A binder at this site on butyrophilin 3, from Cypriniformes (carps and their relatives), faces a mixed chemical problem. Aromatic rings lie among acidic and basic side chains on a surface of strands and loops, so covering the greasy parts means also accommodating the charges beside them. The binder here is a nanobody. Every structure and binding outcome below comes from computer prediction, with nothing measured.

Target sequence: MKFICVTLLIISGITDSRSEQYKVVGPTDPVFAAAGEDVILPCSVKPNISVVDMRVEWFRPDLKDSQVHLYDDHVDKYTDQIQSYRGRTELNNQELQRGNASLKLSSVRVSDEGRYKCFIQSKYQYDDTTVNVSVEGE

Starting nanobody: QVQLQESGGGLVQAGGSLRLSCAASGNIDSSTVMGWYRQAPGKEREFVAGIRDTIISYADSVKGRFTISRDNAKNTVYLQMNSLKPEDTAVYYCAARDLARDETYWGQGTQVTVSS

Modelled complex:
């Protein structure tokens, strides 16, 4: 029996609350970054609704301590951030208002190469996408 | 691989309460979103509640009436349903979204019927 649910998208007949429904989208191809430079890891919601009131979590699921960046309760939180990412991650707060949760990763290292999850959770639903990062250099 | 088994459904009068349980087998980690969905006859399956770690989401139609919780020691997720309405009548499904593997696992469902 085949599962038909790559995302946790639910379509309901609820009026106006459908403006709260979204899909998290990211690139289909790997994102290429040069060591020592900055890179944007794309992630946005469709339709382009505000994610300011949502939890936005970037993490590397293949790592034991996986959190790359957390935005929650209207602020960035760093308590559980992987130490090697400290000071190198940023969300654009104005773009959150437009549904853009892309992560700026500064001073990219070869060790940043790998699989990233962008997970966006509202009080009504959640969804996620994968961003593969390839790092060239060194 | 995760297997899910729901329990606790049944018939209840409007205004009453039920507690659903979802026992999970297999490895559940911090990359897994556990949730409840429901499907009324002739309607599409809809999201009810989800929990990952300590972060919780509820569908607007159940917020304030339903509470999702997790007992990691028993590998079990619960849905406490209070102030039930006839509109809550549905088959309730437990789901586990494994973010690391991009996979979703479903239980077989449990019937909840709310009589007026």
């Amino acid at each position: 029996m085949k599962f038909i649910c790559v995302t946790l998208l639910i379509i309901s007949g609820i009026t106006d609350s459908r403006s709260e429904q979204y899909k998290v989208v990211g690139p289909t191809d790997p994102v290429f970054a040069a060591a020592g430079e900055d890179v944007i890891l794309p992630c946005s919601v469709k339709p382009n609704i505000s994610v300011v009131d949502m939890r936005v979590e970037w993490f590397r699921p293949d790592l034991k301590d996986s959190q790359v960046h957390l935005y929650d309760d209207h602020v960035d939180k760093y308590t559980d951030q992987i130490q090697s990412y400290r000071g190198r991650t940023e969300l654009n707060n104005q773009e959150l208002q437009r549904g853009n949760a892309s992560l700026k990763l500064s001073s990219v290292r070869v060790s940043d190469e790998g699989r990233y999850k962008c997970f966006i959770q509202s009080k009504y639903q959640y969804d996620d996408t994968t961003v593969n990062v390839s790092v060239e250099g060194e | 691989q995760v297997q899910l088994q729901e329990s606790g459904g049944g018939l209840v009068q409007a205004g009453g309460s039920l507690r659903l349980s979802c026992a999970a087998s297999g490895n559940i980690d911090s990359s897994t979103v556990m949730g409840w969905y429901r499907q009324a006859p002739g309607k599409e399956r809809e999201f009810v509640a989800g929990i990952r770690d300590t972060i919780i989401s509820y569908a607007d139609s159940v917020k304030g009436r339903f509470t999702i919780s997790r007992d990691n020691a028993k590998n079990t997720v619960y849905l406490q349903m209070n102030s039930l309405k006839p509109e809550d009548t549905a088959v309730y499904y437990c789901a586990a979204r494994d973010l690391a593997r991009d996979e979703t696992y479903w239980g077989q469902g449990t019937q909840v019927t709310v009589s007026s």

Residues are numbered sequentially along each chain, without an antibody numbering scheme. Each variant adds one mutation to the running best, which is initially the starting nanobody.

Problem: Does tyrosine in place of the binder's Gly35, in CDR1, improve predicted binding over the running best?

Solution: No, predicted binding declines sharply. Gly35 makes no consistent target contact, and with tyrosine the complex cannot be modelled reliably. There may be no room for a ring where glycine has only a hydrogen. Glycine stays.

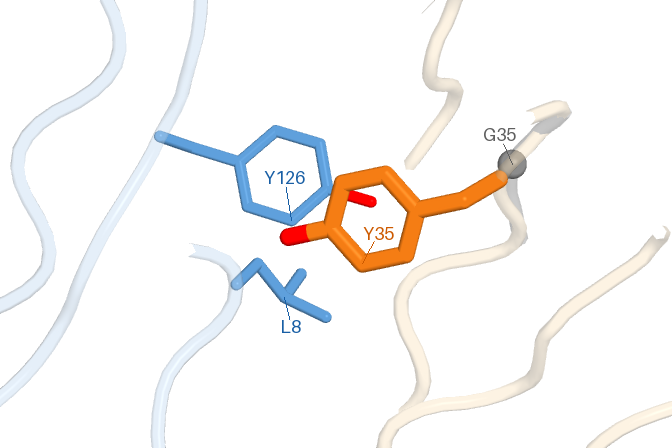
Tyrosine in place of Gly35, overlaid on the earlier pose near target Leu8 and Tyr126, with the old side chain gray, the new one orange and target residues blue. These views use one predicted model apiece and draw its polar contacts as dashes; the text counts only contacts that most of the models share.

Problem: Leucine in place of the binder's Asp102, in CDR3: keep or toss?

Solution: Toss; modelled binding is far worse. Asp102 forms a salt bridge with target Lys117, despite lying near the like-charged target Asp128. Leucine cannot pair with a charge, which may be why the variant finds no dependable pose.

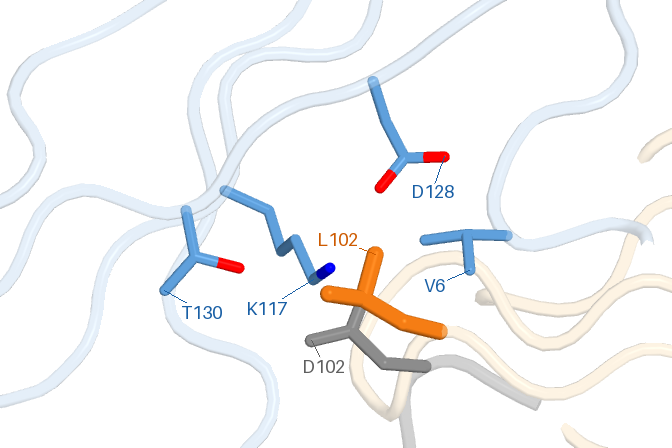
Leucine in place of Asp102, overlaid on the earlier pose near target Lys117 and Asp128.

Problem: Does histidine in place of the binder's Asp102 undermine the running best?

Solution: Yes, it is predicted to undermine binding badly, and the placement is again uncertain. Histidine is polar but, like leucine, offers target Lys117 no negative charge. Together the two variants suggest that polarity alone is not enough, and aspartate stays.

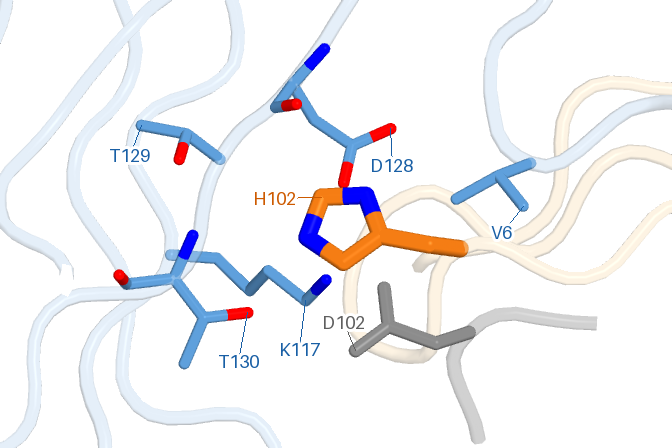
Histidine in place of Asp102, overlaid on the earlier pose near target Lys117 and Asp128.

Problem: Does glutamate in place of the binder's Ala100, in CDR3, improve or worsen binding?

Solution: It greatly worsens predicted binding. Ala100 hydrogen-bonds through its backbone to target Arg115. An acid might seem a natural partner for that arginine, but no trustworthy pose emerges. The longer, charged side chain may disturb the loop's fit, so alanine remains.

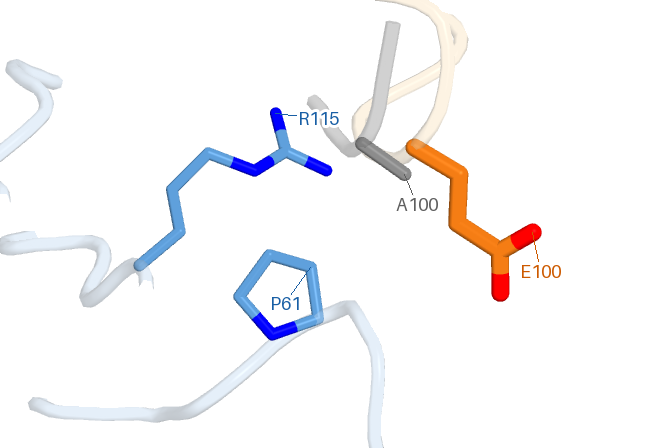
Glutamate in place of Ala100, overlaid on the earlier pose near target Pro61 and Arg115.

Problem: Evaluate the effect on affinity of isoleucine in place of the binder's Ser31, in CDR1.

Solution: Predicted affinity decreases. Ser31 only grazes target Phe59 and Pro61. Isoleucine could in principle pack against these nonpolar neighbours, yet the model cannot place the variant with confidence. The contacts leave the cause open, and serine is retained.

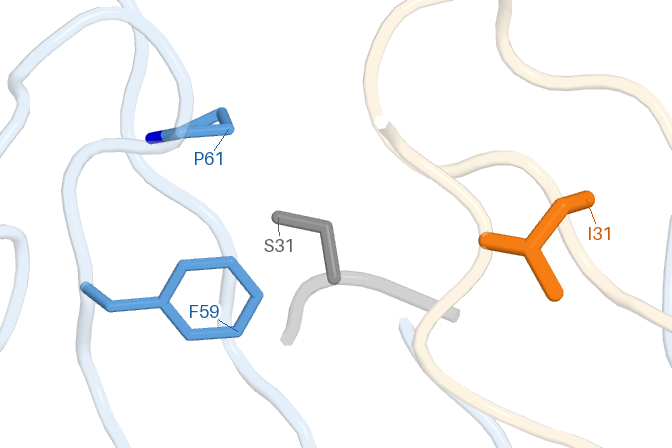
Isoleucine in place of Ser31, overlaid on the earlier pose near target Phe59 and Pro61.

Problem: Assess whether valine in place of the binder's Ile55, in CDR2, damages binding.

Solution: It doesn't; computed binding improves, and this variant becomes the running best. Both side chains rest against target Arg55 and Gln121, although isoleucine's backbone hydrogen bond to Gln121 is absent from this model. Valine, one carbon smaller, may fit more easily, but the contacts do not account for the gain.

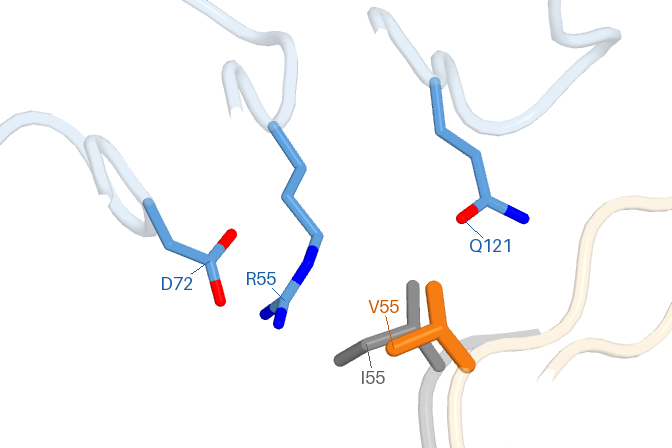
Valine in place of Ile55, with target Arg55, Asp72 and Gln121.

Problem: Compared with the running best, does isoleucine in place of the binder's Tyr58, in CDR2, improve binding?

Solution: Yes, predicted binding improves greatly, and Ile58 joins Val55 in the running best. Either residue makes the same backbone-to-backbone hydrogen bond with target Lys123, so no new contact explains the result. Isoleucine favors extended backbone shapes and might steady this pairing.

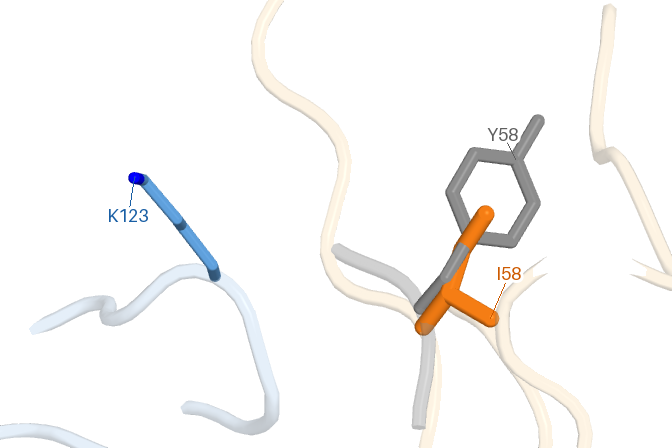
Isoleucine in place of Tyr58, with target Lys123.

Problem: Tryptophan in place of the binder's Arg52, in CDR2: keep or toss?

Solution: Toss; expected binding falls steeply. Arg52 forms a salt bridge with target Glu57 and lies against target Phe119. Tryptophan touches both, plus target Phe59, but cannot balance the acid's charge. Binder Lys63 also loses contact with target Tyr124. The added packing is apparently a poor exchange for the ion pair.

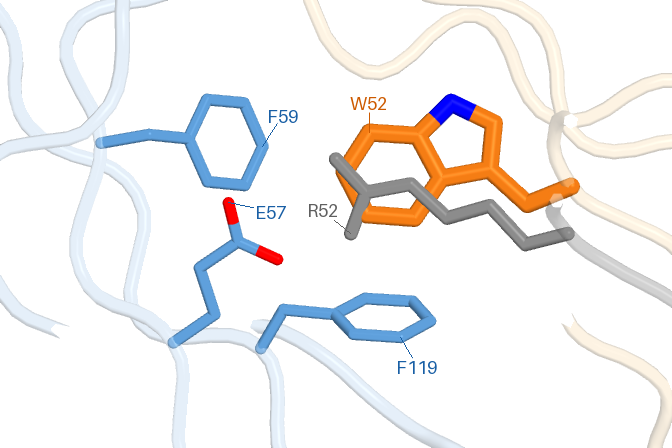
Tryptophan in place of Arg52, with target Glu57, Phe59 and Phe119.

Problem: Does arginine in place of the binder's Val55 undermine the running best?

Solution: No, it keeps pace in predicted binding, and without a gain valine stays. The new arginine still packs against target Arg55 and Gln121 and adds a salt bridge to target Asp72, but it brings its positive charge close to that of target Arg55. Attraction and repulsion may cancel. Elsewhere, binder Ser57 gains contact with target Tyr126, while binder Lys63 leaves target Tyr124.

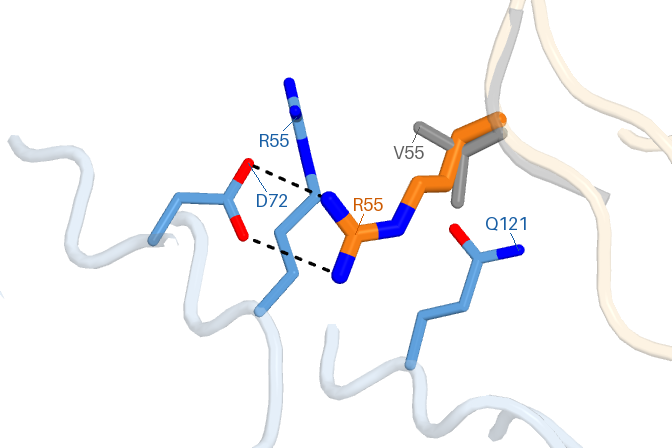
Arginine in place of Val55, with target Arg55, Asp72 and Gln121.

Problem: Does asparagine in place of the binder's Ser57, in CDR2, improve or worsen binding?

Solution: It makes modelled binding much worse, with no reliable pose. Ser57 hydrogen-bonds to target Gln121 and the backbone of target Ser122 while nestling against target Tyr124 and Gln125. Asparagine can also make hydrogen bonds, but is probably too large for this niche. Serine remains.

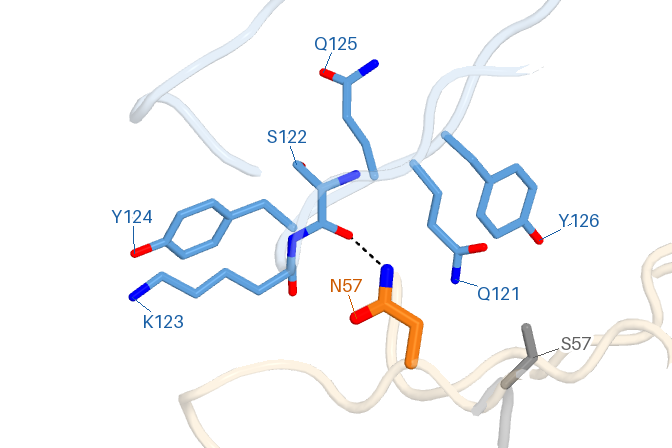
Asparagine in place of Ser57, with the target stretch from Gln121 to Tyr126.

Problem: Evaluate the effect on affinity of arginine in place of the binder's Ser57.

Solution: Computed affinity drops sharply, and the mutation is discarded. Serine's close fit against the target loop gives way to an uncertain placement. A long, charged side chain seems unable to stand in for a compact hydroxyl.

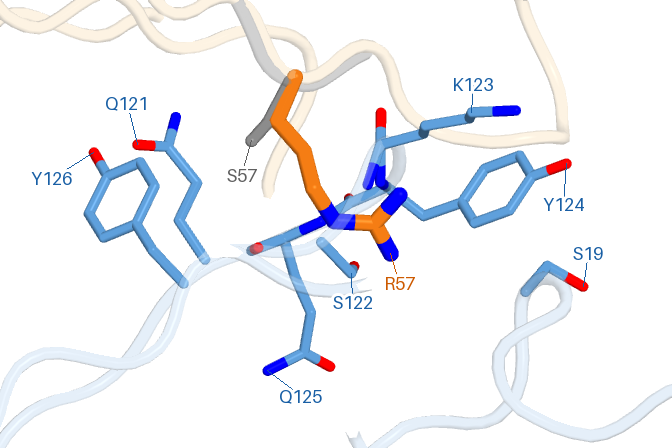
Arginine in place of Ser57, overlaid on the earlier pose near target Ser19 and Gln121 to Tyr126.

Problem: Assess whether valine in place of the binder's Leu99, in CDR3, damages binding.

Solution: It does; predicted binding suffers, so leucine stays. Valine keeps contact with target Phe59, Phe119 and Asp128 but loses both the packing and the backbone hydrogen bond with target Lys117. Binder Arg97 gains contact with target Tyr126, apparently too little to compensate. Leucine's extra reach seems to matter.

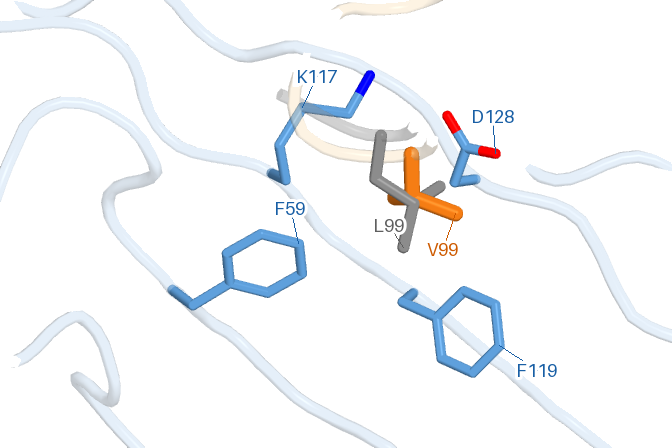
Valine in place of Leu99, with target Phe59, Lys117, Phe119 and Asp128.

Problem: Does glycine in place of the binder's Ser57 improve binding over the running best?

Solution: No, expected binding declines steeply, and serine is kept. Glycine loses serine's hydrogen bonds and packing, merely brushing target Lys123. Binder Ile56 now packs against and hydrogen-bonds to target Gln121, but binder Val55 loses target Arg55 and Gln121, and binder Phe47 loses target Gln125. With larger and smaller residues both faring badly, serine's size and hydroxyl together appear to hold this region in place.

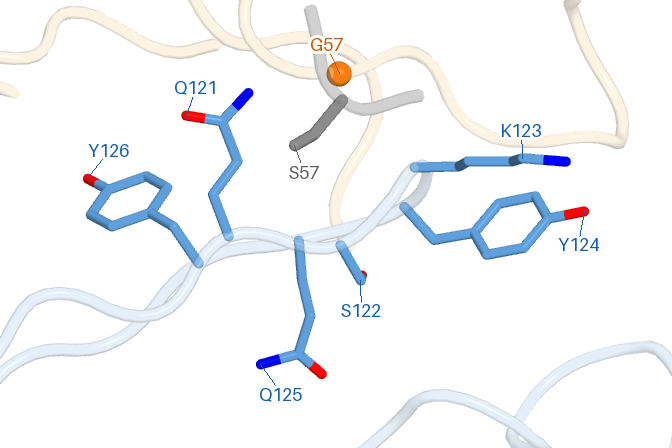
Glycine in place of Ser57, with the target stretch from Gln121 to Tyr126.

Problem: Alanine in place of the binder's Ile56, in CDR2: keep or toss?

Solution: Keep; modelled binding improves, and Ala56 enters the running best alongside Val55 and Ile58. Both residues only skim target Gln121, Ser122 and Lys123, so the contacts offer no explanation. A smaller side chain may let the neighbouring residues settle better.

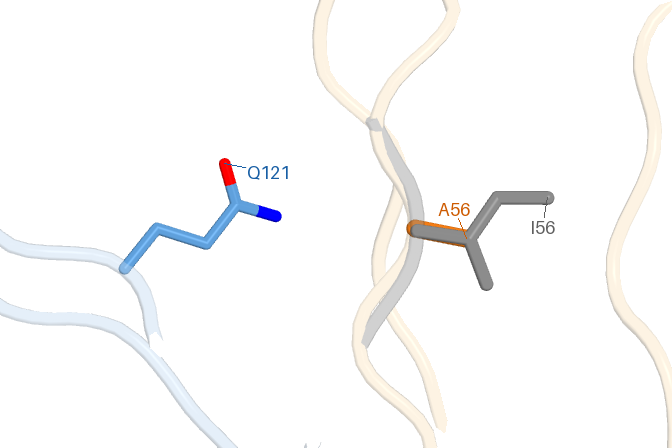
Alanine in place of Ile56, with target Gln121.

Problem: Does arginine in place of the binder's Ala56 undermine the running best?

Solution: Yes, it weakens predicted binding, and alanine stays. Arginine makes the same faint contacts with target Gln121, Ser122 and Lys123. As with isoleucine, extra bulk earns no extra contact and may hinder the loop, though this is only an inference.

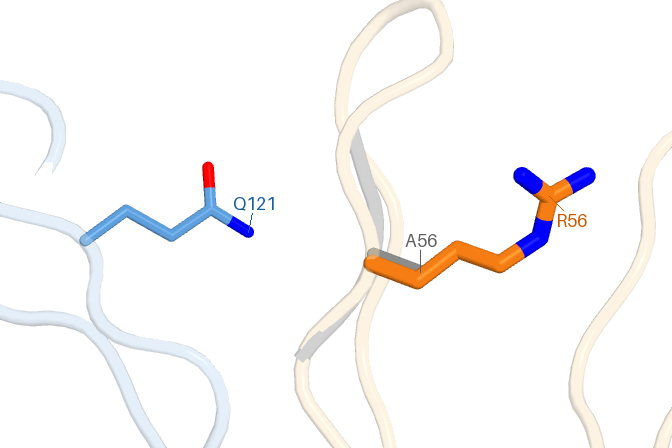
Arginine in place of Ala56, with target Gln121.

The best design overall carries Val55, Ala56 and Ile58, all in CDR2. It is predicted to bind far better than the starting nanobody, with a confidently modelled interface in which the backbone hydrogen bond from binder position 55 to target Gln121 is present again.

Final nanobody: QVQLQESGGGLVQAGGSLRLSCAASGNIDSSTVMGWYRQAPGKEREFVAGIRDTVASIADSVKGRFTISRDNAKNTVYLQMNSLKPEDTAVYYCAARDLARDETYWGQGTQVTVSS

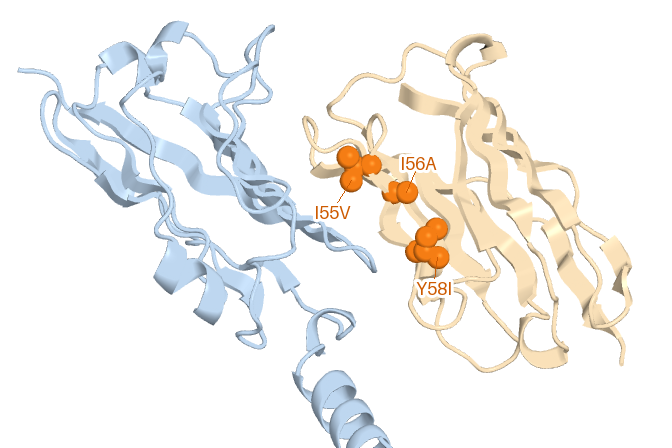
The whole final complex, with the target pale blue, the binder pale orange and the side chains that differ from the start as orange spheres.

For this target, the predictions favor two charge pairs: binder Arg52 with target Glu57, and binder Asp102 with target Lys117. They also favor serine at binder position 57, hydrogen-bonding into the target's Gln121 to Gln125 stretch, and leucine at 99, reaching across target Phe59 and Phe119 to Lys117. Binder Val33 and Phe47 against target Tyr126, and binder Arg97 paired with target Asp128, support the interface, though none is varied here.

Around Ser57, the models prefer compact nonpolar side chains on the binder: valine at 55 (where arginine does about as well), alanine at 56 and isoleucine at 58, whose backbone pairs with target Lys123. They argue against giving up either charge pair, resizing Ser57, shortening Leu99, or putting bulky residues at binder positions 31, 35, 56 and 100, even where a nearby target residue looks like an inviting partner.